# Fitting a two-helix minibinder to a MarR family regulator

A binder for this site on a Streptomyces MarR family transcriptional regulator faced two kinds of chemistry. The target's helices offered leucines and valines, which shed water when buried, beside arginines and aspartates, which need polar partners if covered. A 64-residue minibinder had to accommodate both. All structures and binding effects here were computed, not measured, and may be mistaken.

Target sequence: MRGRATRTPGALSLTHARALRVLADQGPLPVGRLAAARETTGAAATQLVNGLAAAGHVTRERPAGDKRSVTVALTDSGRLLHQERQAALTQDLDTALAHHGTVALGTATDVLRELVTIHDRL

Starting binder: SSESILVLPVILLALAAIEAKLRAKEAKKNGDEEAYEKYADEDDEIYYTAKILLDVLKRRAKEQ

In silico complex, binder last:
């Protein structure tokens, strides 16, 4: 039924979108923690943060002025962008489901829940 | 029937996430960093979509 129809105007790359989502969910994180969450190099995480900061979506914070303690935090712009992407996806999916009845929705719910459980155990 | 038409897309979406996860694991085992990044990002995006879809499905089923 549905392919990758989650892209919206102004959509981020998958890499950028994932970073914003992690920061939205977990709050400010050191660059090293972002690298670990993505299972990627510190250099790659730094380049990602540089791009997001240049776009105004994140800031670097230095508690106590220590450069080695730098954390990455969402700006209002970064948080809004993540929220807009999530809302657009939710609306697209809600529209796609608008004409289905309770039985179809319930069956699809049960099947998807099972498959998500399988995915989580891999 | 209309009941069964929804199940196939749900299965295909979830299987795409499972496939991407398995391909990412294989790429990591093989040391293929570029392939790992690609499939891990695909897995994460598809899985995120699946989780949102599950939330929407639950809400609409409850509202009817």
């Amino acid at each position: 039924m549905r392919g990758r129809a989650t892209r919206t105007p102004g959509a981020l790359s998958l890499t950028h979108a994932r970073a914003l989502r992690v920061l939205a969910d977990q709050g400010p994180l050191p660059v090293g923690r972002l690298a670990a969450a993505r299972e990627t190099t510190g250099a790659a995480a730094t380049q990602l943060v540089n791009g997001l900061a240049a776009a105004g979506h994140v800031t670097r914070e230095r508690p106590a002025g220590d450069k080695r303690s730098v954390t990455v935090a969402l700006t209002d712009s970064g948080r809004l962008l993540h929220q807009e992407r999530q809302a657009a996806l939710t609306q697209d999916l809600d529209t796609a489901l608008a004409h289905h009845g309770t039985v179809a929705l319930g069956t699809a719910t049960d099947v998807l829940r099972e498959l998500v459980t399988i995915h989580d155990r891999l | 029937s209309s009941e069964s038409i929804l199940v196939l897309p749900v299965i295909l979406l979830a299987l795409a996430a499972i496939e991407a996860k398995l391909r990412a694991k294989e790429a990591k085992k093989n040391g293929d960093e570029e392939a790992y990044e690609k499939y891990a990002d695909e897995d994460d995006e598809i899985y995120y979509t699946a989780k949102i879809l599950l939330d929407v499905l639950k809400r609409r089923a409850k509202e009817q």

Each mutant was compared with the working design, the best one up to that point. Every change was made in the binder, and changes came in groups, so explanations are inferences.

## Mutant 1

p.Ile5Met/p.Tyr48Leu/p.Leu54Gln/p.Leu57Thr was predicted to bind worse than the starting design. On the binder's second helix, Gln54 kept the target's Leu112 but left Thr109 and Arg113, while Leu48 gave up a hydrogen bond to the target's Gln86. Binder Thr57 gained one to the target's Thr109, which perhaps failed to repay the loss of nonpolar surface.

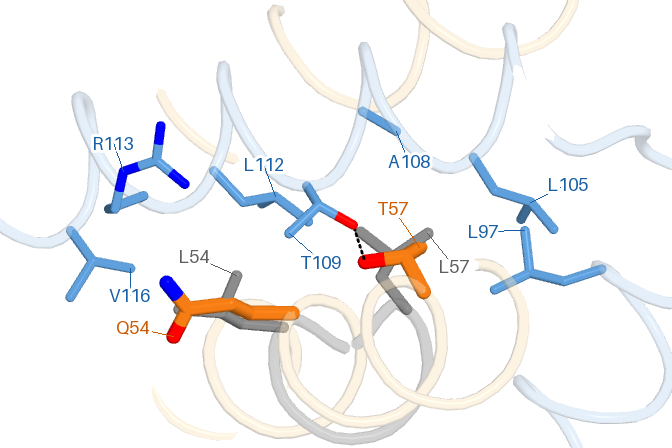
p.Leu57Thr/p.Leu54Gln near target Leu97, Thr109 and Leu112, with old side chains gray, new ones orange and target residues blue. In every panel, a dashed line is a polar contact in that particular model; the text follows the consensus of the predictions, so the two can differ.

## Mutant 2

p.Pro9Ala/p.Glu33Gln/p.Tyr48His/p.Leu57Ile scored level with the starting design and was not kept. Binder Ile57 still lay against the target's Leu97 and Thr109, exchanging Ala108 for Leu105. Binder His48 retained only the target's Arg21, hinting that the tyrosine's bond to Gln86 was dispensable.

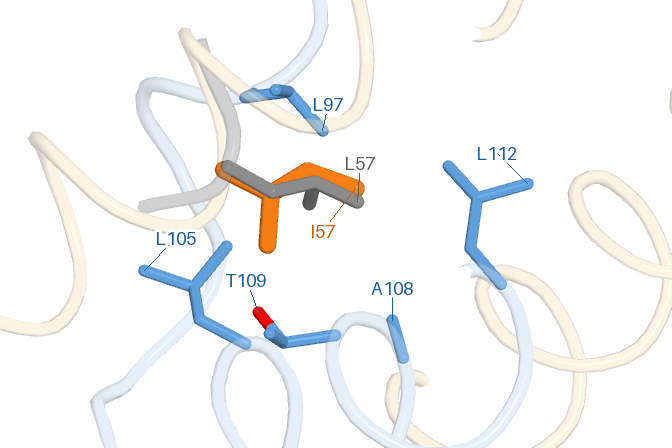
p.Leu57Ile beside target Leu97, Leu105, Ala108 and Thr109.

## Mutant 3

p.Ile18Asn/p.Glu37Tyr/p.Asp44Gln/p.Leu54Thr was computed to be strongly unfavorable. No reliable complex emerged, so only the old contacts could be read. Binder Ile18 had covered the target's His119 and Leu122, and binder Asp44 had formed salt bridges with the target's Arg18 and Arg21. Losing either, or shrinking the binder's Leu54, could have contributed.

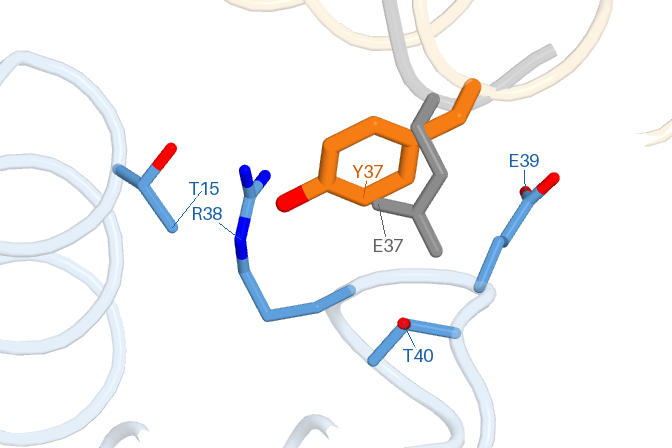
p.Glu37Tyr near target Thr15, Arg38, Glu39 and Thr40.

## Mutant 4

p.Ile18Met/p.Glu45Asp/p.Glu63Leu was predicted to bind better and became the working design. On the binder's first helix, the longer, flexible Met18 added the target's Leu115 and Ile118 to His119 and Leu122. Binder Asp45 traded a salt bridge with the target's Arg85 for bridges with Arg18, Arg21 and Arg38. Either could have helped, whereas binder Leu63 made no lasting contact.

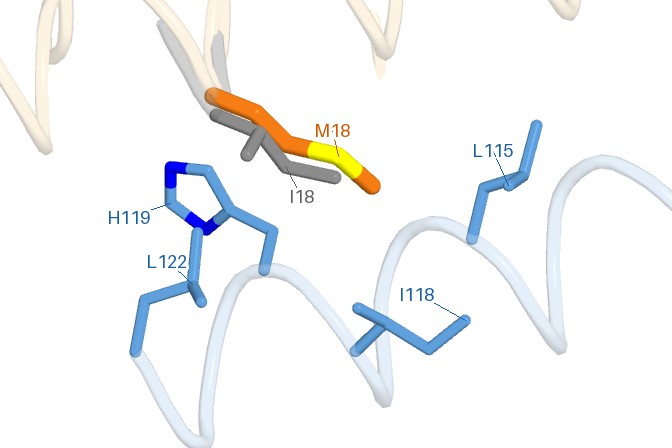
p.Ile18Met at target Leu115, Ile118, His119 and Leu122, with the old binder superposed on the new pose.

## Mutant 5

p.Leu6Trp/p.Leu54Thr/p.Val56Ile/p.Lys58Tyr scored far below the working design. Its placement on the target was too uncertain to interpret. Binder Leu6 had nestled among the target's Leu97, His100, Ala104, Leu105 and Ala108, where tryptophan may have been too large. The binder also lost Leu54 again.

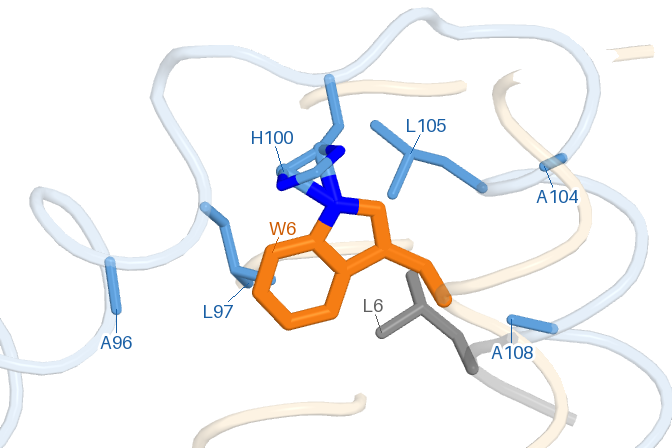
p.Leu6Trp among target Leu97, His100, Ala104, Leu105 and Ala108.

## Mutant 6

For p.Asp41Tyr/p.Asp44Gln/p.Lys51Glu/p.Val56Tyr, predicted binding was much worse. Removing the binder's two aspartates broke their salt bridges to the target's Arg18 and Arg21. Binder Glu51 picked up both arginines, and Tyr56 hydrogen-bonded to the target's Asp94, yet these gains were insufficient. The location of the negative charge seemed to matter.

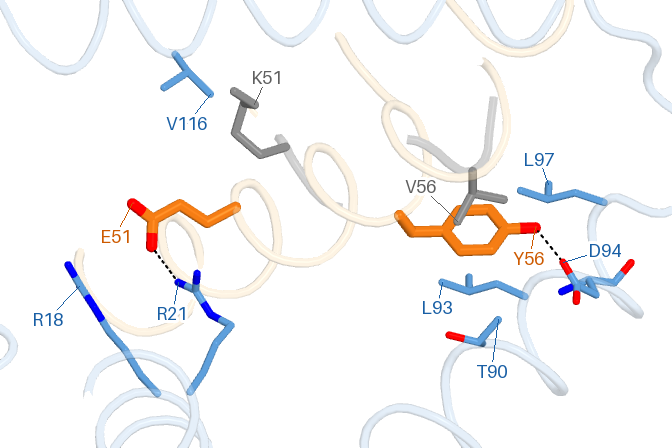
p.Val56Tyr/p.Lys51Glu with target Arg18, Arg21, Thr90 and Asp94.

## Mutant 7

The computed effect of p.Asp44Tyr/p.Tyr48Glu/p.Ala50Ile was unfavorable. Binder Tyr44 hydrogen-bonded to the target's Asp25 but could not replace the salt bridge to Arg21. Binder Glu48 brought its own negative charge near that same Asp25, a likely repulsion. Closer contact between binder Ile50 and the target's Leu112 did not rescue the mutant.

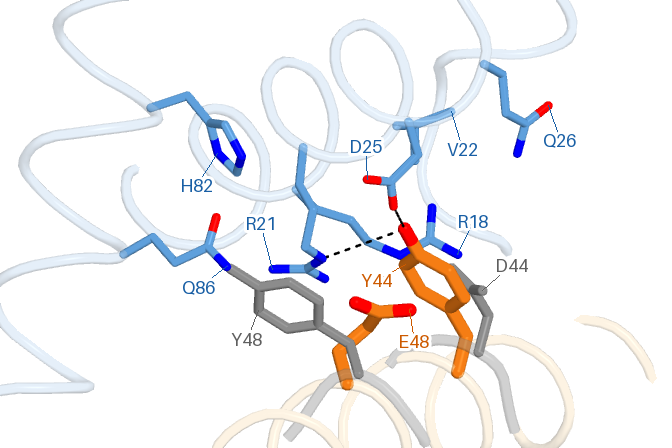
p.Tyr48Glu/p.Asp44Tyr around target Arg18, Arg21, Asp25 and Gln86.

## Mutant 8

p.Met18His/p.Tyr48Leu/p.Lys58Ser/p.Arg60Glu was predicted to bind far worse. Of the methionine's target partners, binder His18 held only Leu122. Binder Glu60 turned a salt bridge with the target's Asp94 into a meeting of like charges. Together these probably outweighed a new hydrogen bond from binder Ser58 to the target's Arg113.

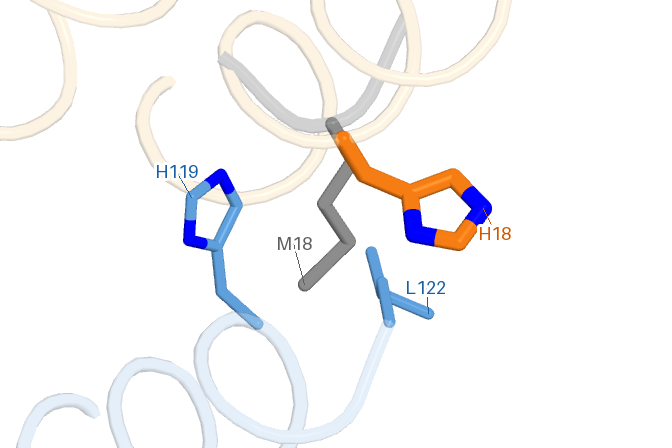
p.Met18His by target His119 and Leu122, with the old binder overlaid on the new pose.

## Mutant 9

p.Ala14Met/p.Tyr36Phe/p.Val56Gln/p.Leu57Met scored above the working design and replaced it. Where alanine had met only the target's Leu115, binder Met14 also reached Leu112, Val116 and His119. Binder Met57 extended to the target's Leu105 and Leu112, and Phe36 leaned on the target's Glu39. Binder Gln56 touched less than valine had, so fuller nonpolar burial by the methionines was the likelier source of the gain.

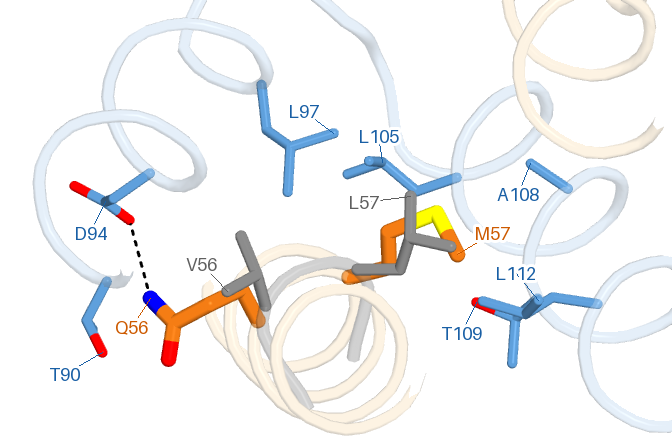
p.Leu57Met/p.Val56Gln against target Thr90, Leu97, Leu105 and Leu112.

## Mutant 10

p.Asp44Gln/p.Leu54Trp/p.Ala61Tyr was computed to be highly unfavorable, and gave no dependable binding geometry. Neutral glutamine could not reproduce binder Asp44's ionic pairing with the target's Arg18 and Arg21. The two large rings might also have crowded the binder's second helix against the target's Thr109, Leu112 and Leu105.

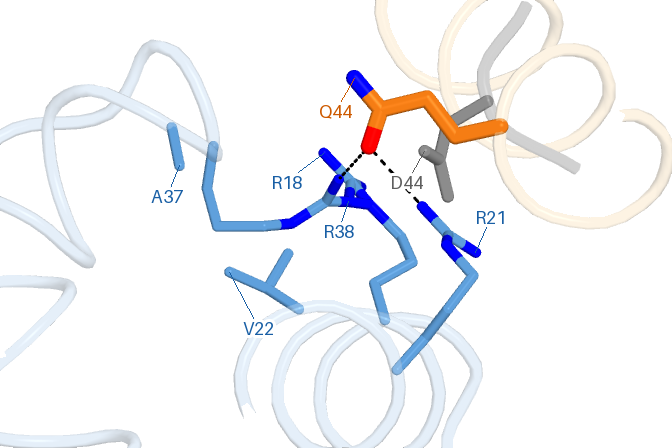
p.Asp44Gln near target Arg18, Arg21 and Arg38.

## Mutant 11

With p.Glu3Thr/p.Glu33Gln/p.Ala40Ser/p.Tyr48Asn, predicted binding was better, and this mutant became the working design. Binder Ser40 added a hydrogen bond to the target's Arg18. Thr3 moved from the target's Val103 to Ala104 and Thr107, while neighboring binder Ser2 gained a bond to the target's His100. Binder Asn48 kept only the target's Arg21, again suggesting that the tyrosine's wider contacts were optional.

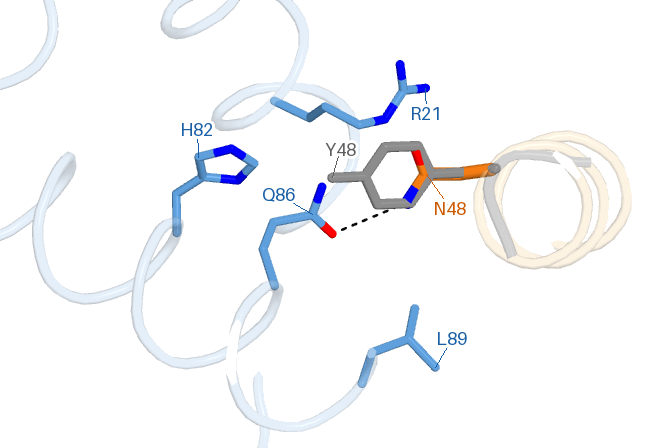
p.Tyr48Asn beside target Arg21, Gln86 and Leu89.

## Mutant 12

p.Lys21Ser/p.Ser40Pro/p.Asp44Arg/p.Tyr47Glu scored far below the working design. No trustworthy complex was obtained, but several chemical hazards were apparent. Binder Arg44 put positive charge where the target presented Arg18 and Arg21, and Glu47 put negative charge where tyrosine had bonded to the target's Asp120. Proline could also have distorted the binder's second helix.

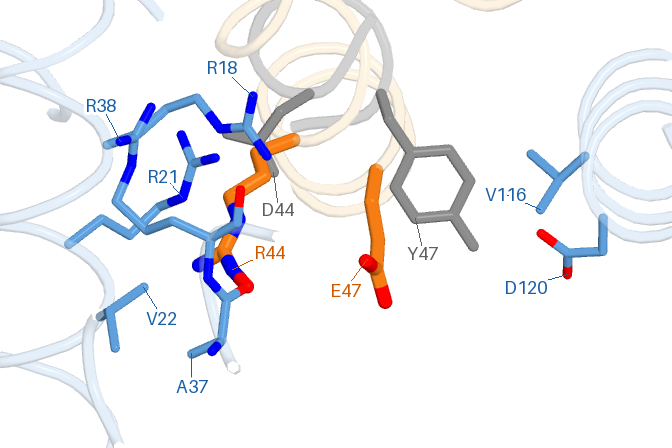
p.Asp44Arg/p.Tyr47Glu with target Arg18, Arg21, Val116 and Asp120.

## Mutant 13

p.Met14Ala/p.Thr49Gln/p.Arg60Lys/p.Gln64Ile was predicted to bind worse. Binder Ala14 fell back to the target's Leu115 alone, and the terminal Ile64 could not maintain glutamine's hydrogen bonds to the target's His100 and Thr102. Binder Lys60 preserved the salt bridge with the target's Asp94, making it a less likely cause.

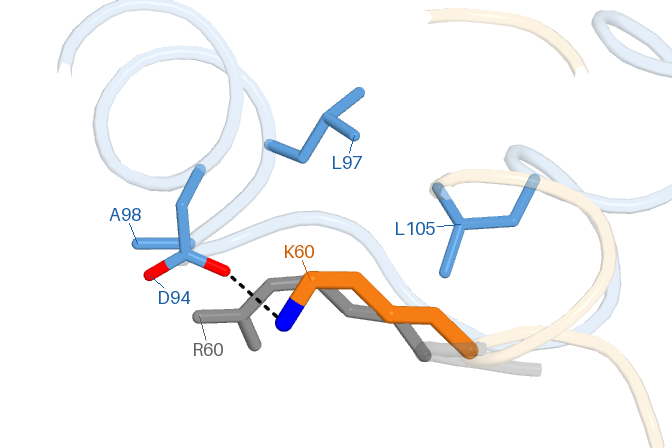
p.Arg60Lys at target Asp94, Leu97 and Ala98.

## Mutant 14

p.Leu6Ala/p.Lys28Arg/p.Asp44Asn/p.Ala50Glu was computed to be unfavorable. Binder Ala6 no longer reached the target's Leu97, Leu105 or Ala108, probably leaving that hollow underfilled. Binder Asn44 resembled aspartate in shape, but offered a hydrogen bond to the target's Arg21 in place of salt bridges. Binder position 28 also lost its ionic link to the target's Glu39.

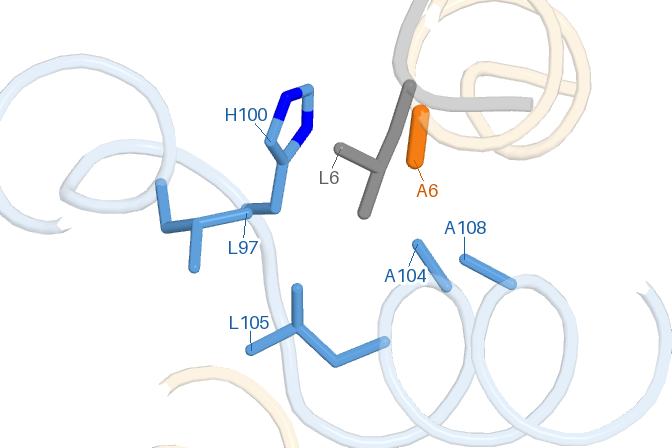
p.Leu6Ala facing target Leu97, His100, Ala104 and Leu105.

## Mutant 15

Predicted binding was much worse for p.Leu22Met/p.Asp43Ser/p.Asp44Tyr/p.Met57Val. Binder Tyr44 rested on the target's Arg18 and Arg21 without balancing their charge. The shorter Val57 lost the target's Ala108 and Leu112, and binder Met22 let go of the target's Leu122. Binder Ser43 still hydrogen-bonded to the target's His119, so the damage probably lay elsewhere.

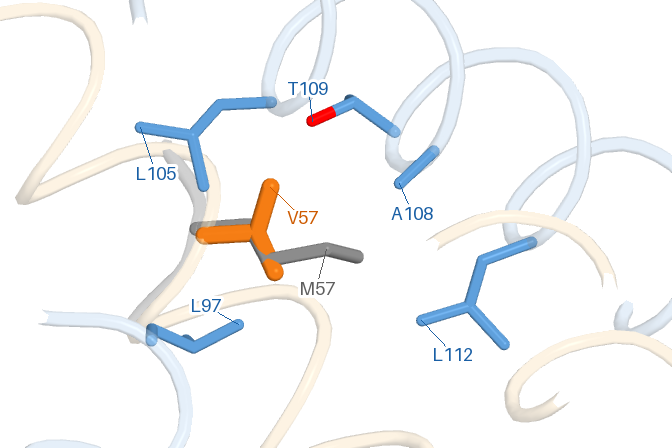
p.Met57Val among target Leu97, Leu105, Ala108 and Leu112.

## Mutant 16

p.Leu6Glu/p.Val7Leu/p.Lys21His scored well below the working design, by a large margin. Binder Glu6 hydrogen-bonded to the target's His100 but abandoned the surrounding nonpolar residues, as might be expected of a carboxylate. Binder His21 lost lysine's bond to the backbone of the target's His119. Binder Leu7 simply kept valine's partners.

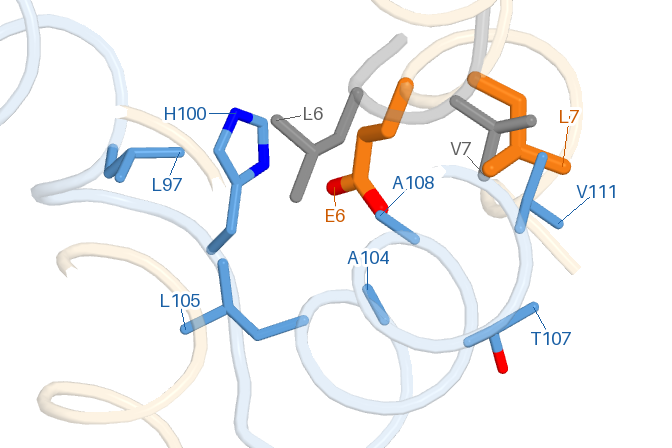
p.Leu6Glu/p.Val7Leu with target Leu97, His100, Ala108 and Val111.

## Mutant 17

p.Met14Ala/p.Leu15Ile/p.Met18Ile/p.Ser40Ala was predicted to bind worse. Three of its changes restored starting residues. Binder Ala14 lost the target's Leu112, Val116 and His119, Ile18 lost the target's Leu115 and Ile118, and Ala40 could not hydrogen-bond to the target's Arg18. This supported their replacements as a group, without singling one out.

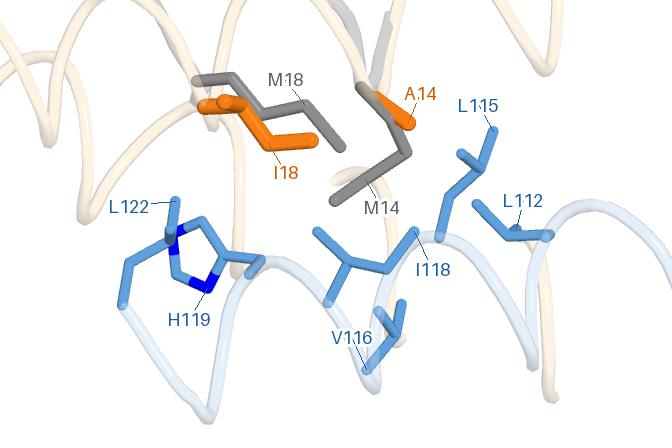
p.Met18Ile/p.Met14Ala along target Leu112, Leu115, Ile118 and His119.

## Mutant 18

The computed effect of p.Lys21Leu/p.Lys25Glu/p.Thr49Phe/p.Ala61Gly was strongly unfavorable. Binder Leu21 still touched the target's His119 and Leu122, but both lysines' hydrogen bonds to the target backbone disappeared. Because Leu122 ended the target chain as modelled, its carboxylate may also have repelled binder Glu25. Binder Phe49 gained the target's Leu93 without making up the difference.

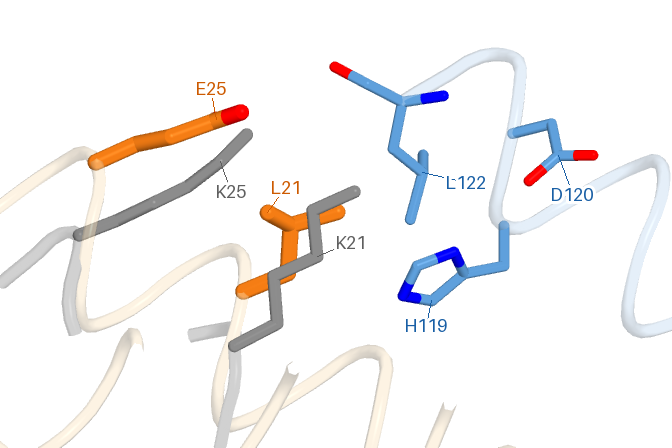
p.Lys21Leu/p.Lys25Glu near target His119, Asp120 and Leu122.

## Mutant 19

p.Lys21Asn/p.Lys25Gln/p.Asp43Ser was predicted to bind far worse. None of the three new side chains stayed in contact with the target, and the hydrogen bonds to its His119 and Leu122 vanished. Polarity alone seemed inadequate here, perhaps because the end of the target's helix called for lysine's reach and positive charge.

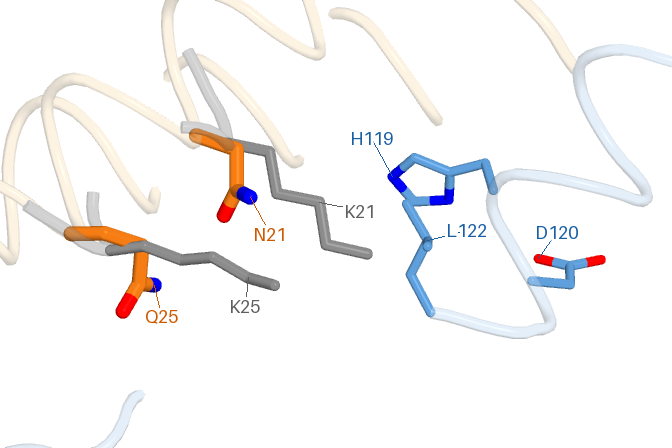
p.Lys21Asn/p.Lys25Gln by target His119, Asp120 and Leu122.

## What the target wanted from a binder

The best design overall was mutant 11, which also carried the changes of mutants 4 and 9. It was predicted to bind far better than the starting design, with a confidently modelled interface.

Final binder: SSTSILVLPVILLMLAAMEAKLRAKEAKKNGDQEAFEKYSDEDDDIYNTAKILLDQMKRRAKLQ

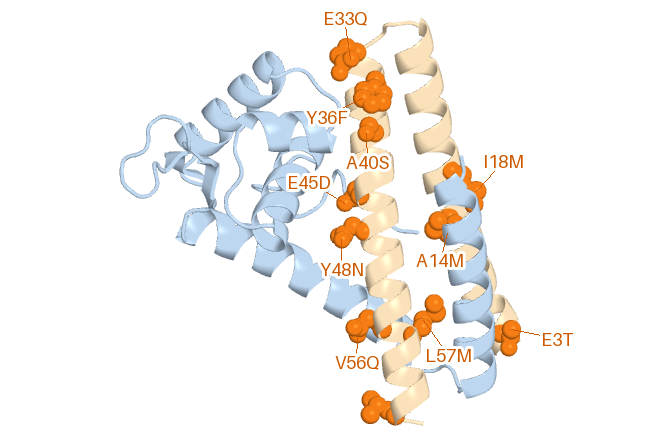
The final complex, with the target pale blue, the binder pale orange and side chains differing from the start as orange spheres.

The predictions favored a nonpolar face along the target's last helices, from Leu93 to Leu122. Binder positions 6 and 54 were best left as leucine, and long, flexible methionines suited positions 14, 18 and 57.

Around that face, the predictions favored matched charges and hydrogen bonds. Binder Asp41 and Asp44, supported by Ser40, met the target's cluster of Arg18, Arg21 and Arg38. Binder Lys21 and Lys25 held the target's C-terminal backbone, Arg60 paired with the target's Asp94, and Tyr47 bonded to the target's Asp120. Binder position 48 did not need an aromatic ring.

Every mutant that replaced binder Leu6, Lys21, Asp44 or Leu54 scored lower, though always with other changes present. The predictions therefore argued against neutralizing those charges, shrinking or greatly enlarging the buried leucines, and placing acidic side chains beside the target's Asp25, Asp94 or Asp120.